# Design review of a minibinder against a Streblomastix strix protein

The target was the Replication factor C C-terminal domain-containing protein from Streblomastix strix.

Target sequence: MNQYVSQPDPVIAQRIATFYSLAASQGRINSNAVIDICAQNGVGCTSDVARQILSTAAGAEQKVTQEKFVYHVGLYISKNIKR

Starting binder sequence: SDADEGMTAAQVARRARRLKRKLKALKRRIKARLAAAGGDSPKLIQLLFMVNALLILVGYAEDDLKNGEPVSKTRRALRELERTFDQVVAAFNS

Every structure and binding outcome described here was computed rather than measured.

## I56Y

Compared with the starting design, the I56Y candidate was predicted to bind worse. Ile56, on binder helix 2, had rested against target Phe19, Asp36 and Gln40. Tyrosine left Gln40, reached target Asn32 and Ala33, and hydrogen-bonded to Asn30 and the backbones of Arg28 and Ala33. Binder Tyr60, however, lost its hydrogen bond to target Asp36, suggesting that the bulky ring made room at a neighbour's expense.

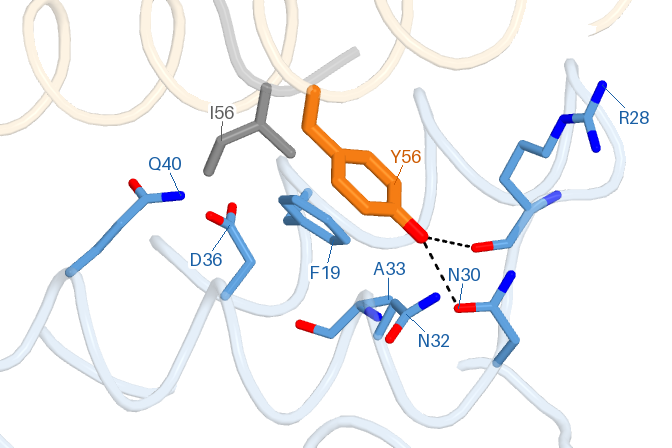
I56Y, with the old side chain gray, the new one orange, and target Phe19, Arg28, Asn30, Asn32, Ala33, Asp36 and Gln40 blue. The close-ups each come from a single predicted structure, whose polar contacts are dashed; only those that persist from model to model count as bonds in the text.

## L57I

Grafting L57I onto the starting design improved its predicted grip, and this candidate became the parent. Isoleucine kept this helix 2 position against target Leu22 and Ala23 while adding Phe19 and Gln26. Its branching may have suited that largely hydrophobic patch well enough to outweigh a lost hydrogen bond between binder Glu80 and target Ser25.

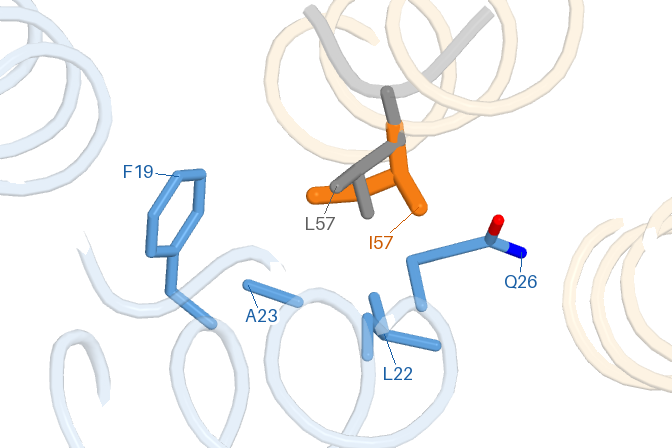
L57I beside target Phe19, Leu22, Ala23 and Gln26.

## L54A

L54A produced weaker predicted binding than the parent. Leu54, on binder helix 2, had leaned on target Leu22, whereas alanine made no lasting contact, and binder Met50 also came away from target Thr18. A medium-sized hydrophobic side chain here may have helped support the surrounding binding face.

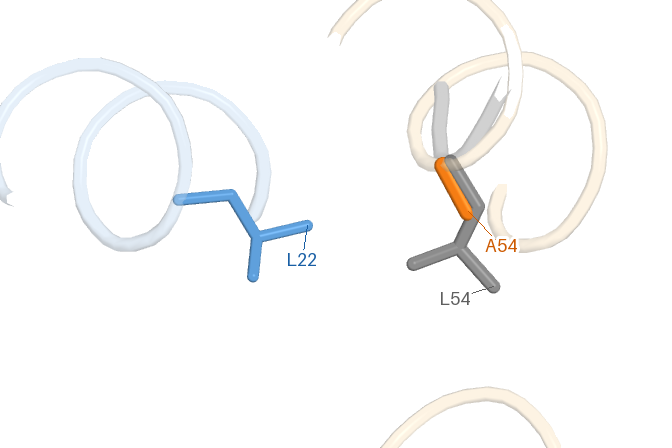
L54A with target Leu22.

## K73R

With K73R included, the binder was expected to fall far short of the parent. Lys73, on binder helix 3, had lain against target Gln26 and hydrogen-bonded to its backbone, while arginine only grazed that residue. Both are positively charged, so lysine's reach and compact tip probably mattered more than charge alone.

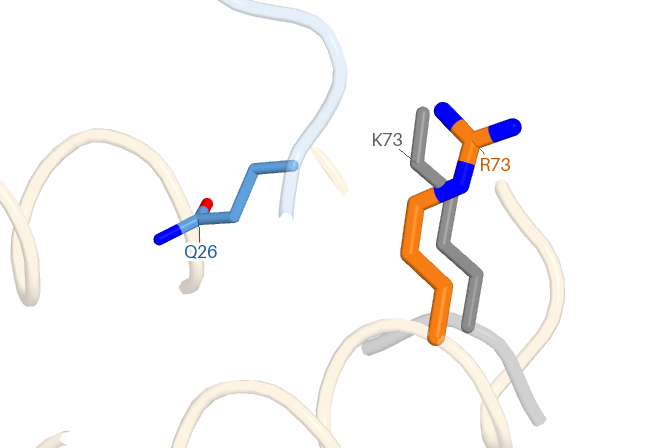
K73R with target Gln26.

## A77V

Set against the parent, the A77V candidate was predicted to bind worse. Valine turned a marginal contact between binder helix 3 and target Gln26 into a firmer one, and binder Asn52 settled against target Gln40. These gains did not explain the decline, though valine is bulkier and less favorable in a helix than alanine.

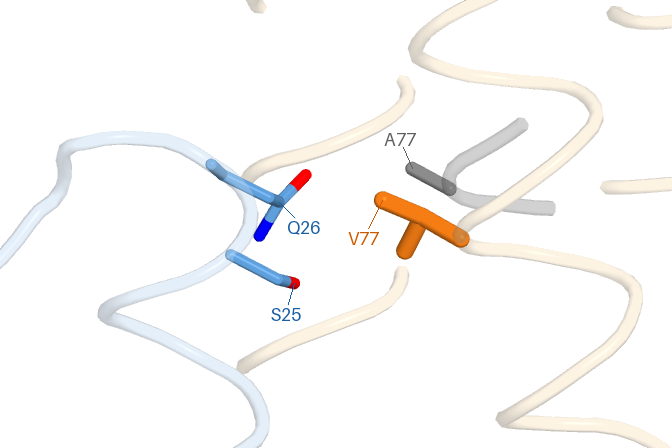
A77V near target Ser25 and Gln26.

## L54W

Introducing L54W into the parent greatly loosened its modelled grip. Tryptophan met target Leu22 just as leucine had, so the contacts offered no explanation. Taken with L54A, the result suggested a size preference at binder position 54, with alanine too small and tryptophan too large.

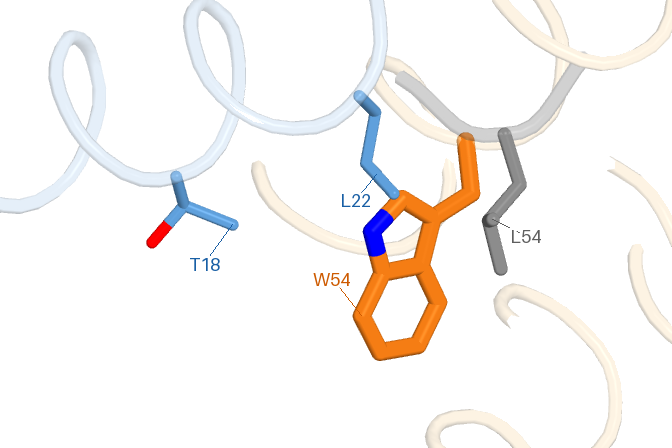
L54W near target Thr18 and Leu22.

## A61V

A61V produced far tighter predicted binding, and the new parent carried both L57I and A61V. This helix 2 position merely exchanged a glancing contact with target Gln26 for one with Arg28.

The larger changes lay further along the helix. Binder Gln46 gained hydrogen bonds to target Gln14 and Thr18, binder Phe49 left target Ile37 and Gln40 for Val11, and binder Ile57 lost target Phe19. The benefit therefore seemed indirect, perhaps arising from a subtle change in how the helix sat.

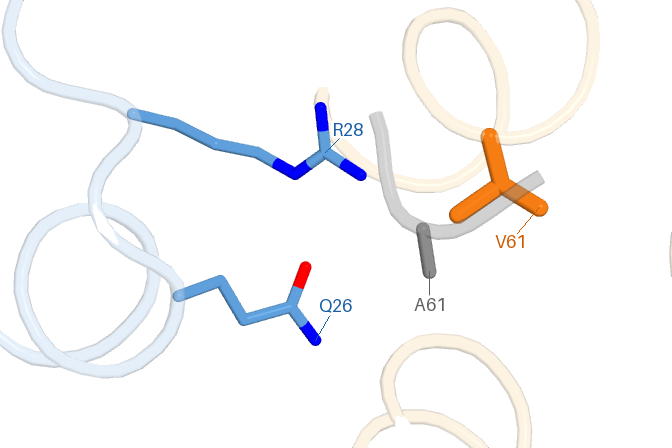
A61V with target Gln26 and Arg28.

## Y60F

Carrying Y60F, the binder was predicted to underperform the parent by a wide margin. Tyr60, on binder helix 2, had rested against target Arg28 and Asp36, hydrogen-bonding to Asp36 and the Asn32 backbone. Phenylalanine, lacking the hydroxyl, lay against target Ser25, Arg28, Ile29 and Asn30 as the binder moved, and binder Gln46 lost its hydrogen bonds too. The hydroxyl probably helped fix the binder's orientation.

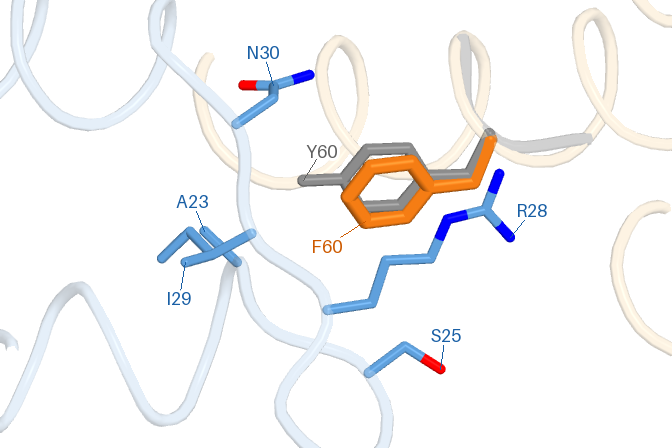
Y60F, with the old binder laid onto the new pose, near target Ala23, Ser25, Arg28, Ile29 and Asn30.

## L81N

The L81N candidate's computed binding was far worse than the parent's. Leu81, on binder helix 3, had only brushed target Gln26, and asparagine formed a hydrogen bond to it. However, binder Phe49 and Met50 lost contacts, and binder Lys73 came close to the similarly charged target Arg28. Replacing a hydrophobic residue with a polar one may have unsettled the packing between the binder's helices.

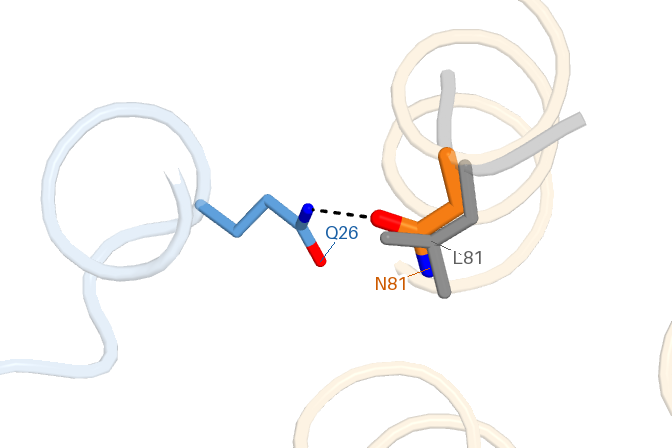
L81N with target Gln26.

## Q46E

Adding Q46E to the parent sharply weakened its predicted hold. Gln46, on binder helix 2, had hydrogen-bonded to target Gln14 and Thr18, whereas glutamate formed a salt bridge with Arg15. The binder repositioned, and its Phe49 traded target Val11, Gln14 and Thr18 for Ile37 and Gln40. The charge pair apparently could not replace a neutral amide able to both donate and accept hydrogen bonds.

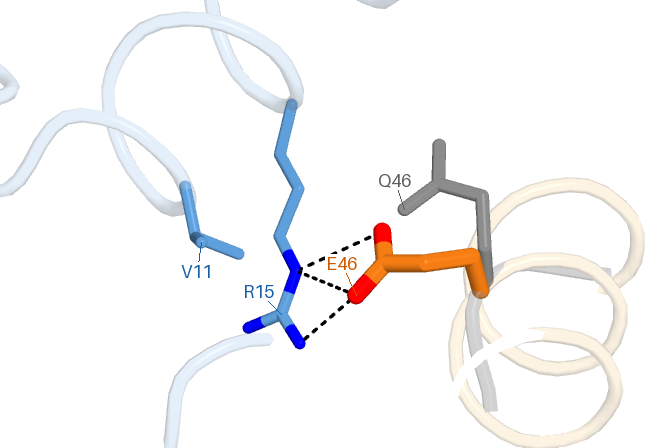
Q46E, with the old binder superimposed on the new pose, beside target Val11 and Arg15.

## A77T

A77T gave much weaker modelled binding. In the parent, binder Ala77 made a backbone hydrogen bond with target Gln26. Threonine pressed against Gln26 and hydrogen-bonded to both it and Ser25, but the binder moved, losing the Gln46 hydrogen bonds and the Phe49 contact with target Val11. As with valine, a branched side chain seemed to fit poorly here despite its local gains.

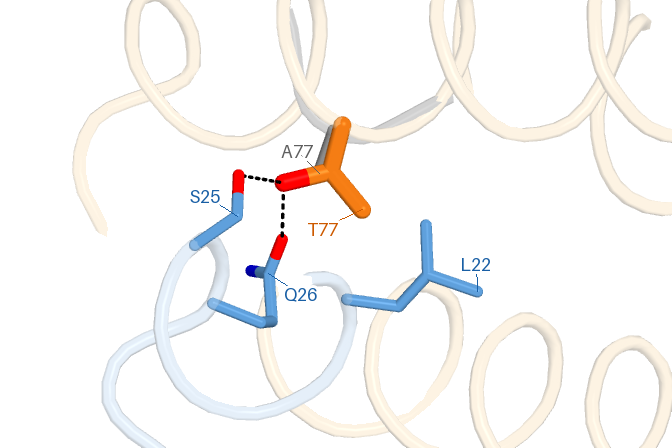
A77T, with the old binder overlaid on the new pose, near target Leu22, Ser25 and Gln26.

## F49S

With F49S in place, the binder was expected to trail far behind the parent. The ring of Phe49, on binder helix 2, had covered target Val11, Gln14, Arg15 and Thr18, of which serine kept only Arg15. Binder Tyr60 also lost its bond to the target Asn32 backbone. A small polar residue presumably could not supply the broad nonpolar surface this stretch of helix favored.

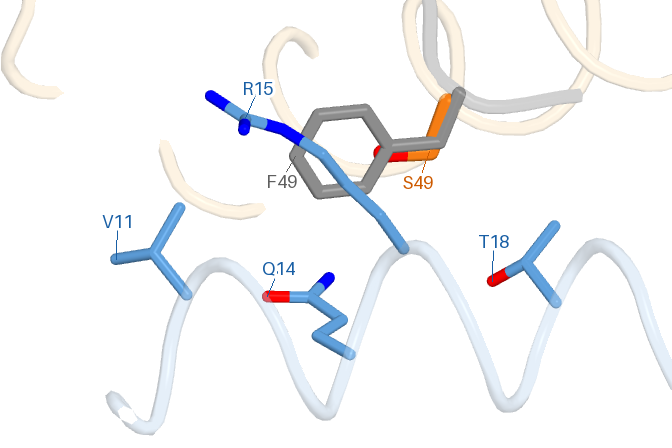
F49S with target Val11, Gln14, Arg15 and Thr18.

## M50S

Weighed against the parent, the M50S candidate was predicted to bind far worse. Met50, on binder helix 2, had sat against target Thr18, which serine scarcely reached. Neighbouring binder Phe49 lost target Val11, Gln14 and Thr18, and new contacts from binder Ile57 and Thr84 did not compensate. Methionine's long nonpolar chain may have both covered Thr18 and steadied the adjacent ring.

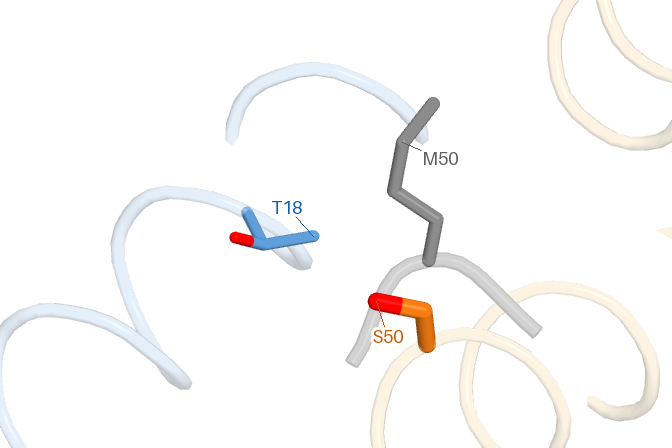
M50S with target Thr18.

## T84D

Placing T84D in the parent greatly loosened its predicted grip. Both side chains at this helix 3 position only skimmed target Leu22, so local contacts did not account for the loss. Further away, binder Gln46 lost its hydrogen bonds, and binder Phe49 left target Val11 for Phe19 and Gln40. A negative charge near hydrophobic Leu22 may have been unfavorable.

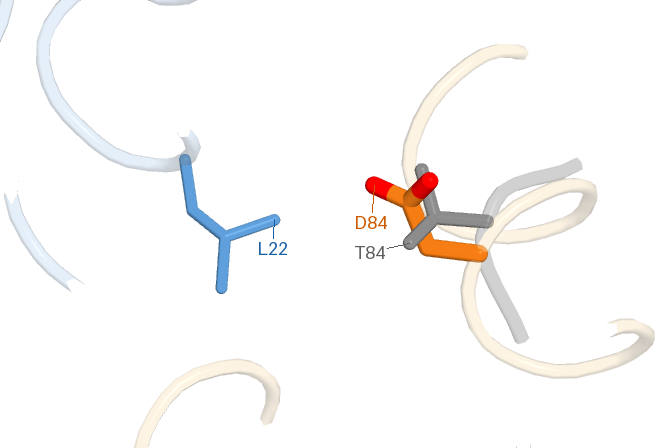
T84D beside target Leu22.

## L54I

L54I left predicted binding essentially unaltered and was not carried forward. Isoleucine made only faint contact with target Leu22, yet did about as well as leucine. Alongside the alanine and tryptophan results, this suggested that hydrophobic bulk of a suitable size at binder position 54 mattered more than the direct contact.

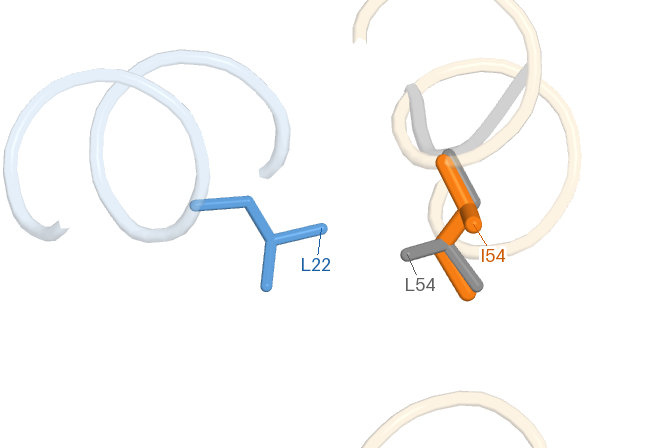
L54I with target Leu22.

## I45V

With I45V included, the binder was predicted to track the parent closely, and the parent was kept. Both residues at this helix 2 position lay at the fringe of target Gln14, so the methyl group that was removed probably contributed little to the interface.

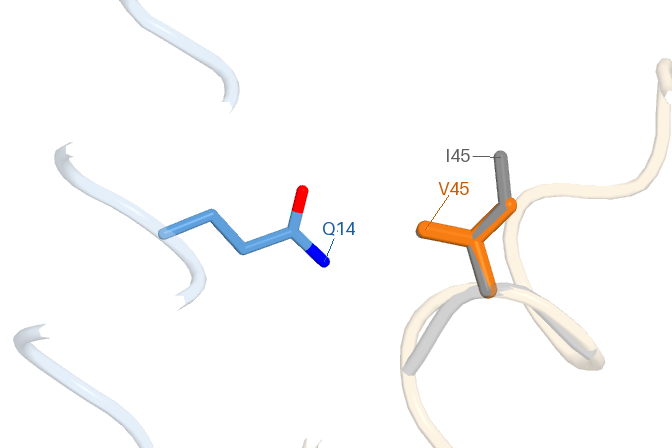
I45V near target Gln14.

## A77G

In comparison with the parent, the A77G candidate's predicted binding was far worse. The backbone hydrogen bond with target Gln26 survived, but binder Gln46 lost target Gln14, and binder Phe49 moved from target Val11 and Gln14 to Ile37 and Gln40. Glycine, valine and threonine all favor helices less than alanine does, so a less stable helix 3 was a plausible common cause.

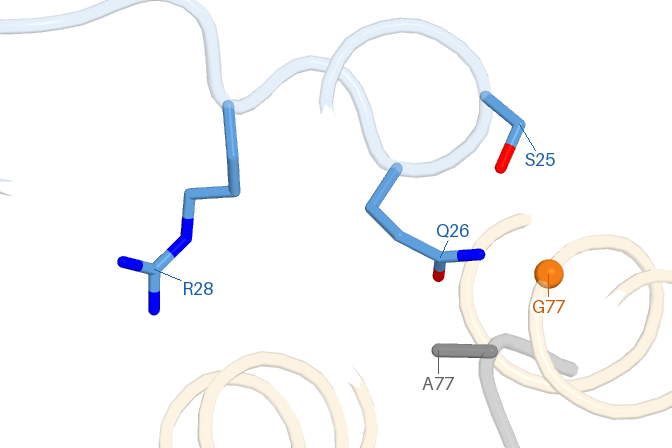
A77G with target Ser25, Gln26 and Arg28.

## Final design: L57I and A61V

The best design combined L57I and A61V. It was predicted to bind far better than the starting design, and its interface was modelled with confidence.

Final binder sequence: SDADEGMTAAQVARRARRLKRKLKALKRRIKARLAAAGGDSPKLIQLLFMVNALLIIVGYVEDDLKNGEPVSKTRRALRELERTFDQVVAAFNS

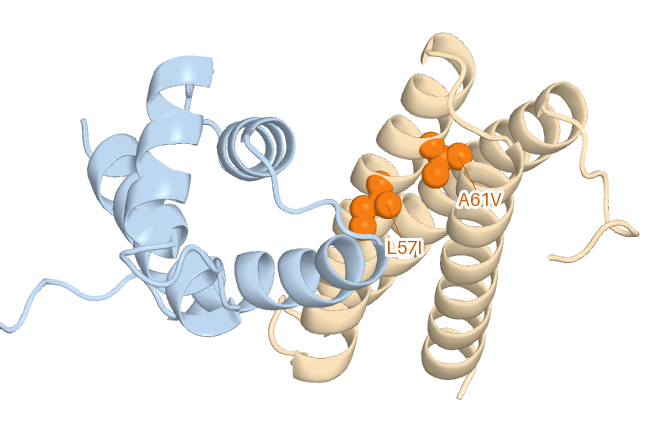
The final complex, with the target pale blue, the binder pale orange, and the L57I and A61V side chains as orange spheres.

## What the predictions favored

Binder helix 2 carried most of the interface. At one end, the predictions favored a neutral amide at position 46 for target Gln14 and Thr18, a broad ring at 49 over target Val11, Gln14, Arg15 and Thr18, and a long nonpolar chain at 50. In the middle, binder Ala53, Leu54, Ile56 and Ile57 covered target Phe19, Leu22 and Ala23, with isoleucine preferred at 57 and tolerated at 54. At the other end, binder Tyr60 needed its hydroxyl for target Asp36 and Asn32, and binder Val61 appeared to help indirectly. Binder Asn52 met target Gln40 and binder Asp64 formed a salt bridge with target Arg28, though these, like Ala53, were never varied.

On binder helix 3, the predictions favored keeping Lys73, Ala77, Leu81 and Thr84. They argued against large aromatics at binder positions 54 and 56, small side chains at 49, 50 and 54, acidic residues at 46 and 84, and a polar replacement at 81. A new local hydrogen bond or salt bridge was a poor guide to predicted binding when it came with the loss of established contacts along helix 2.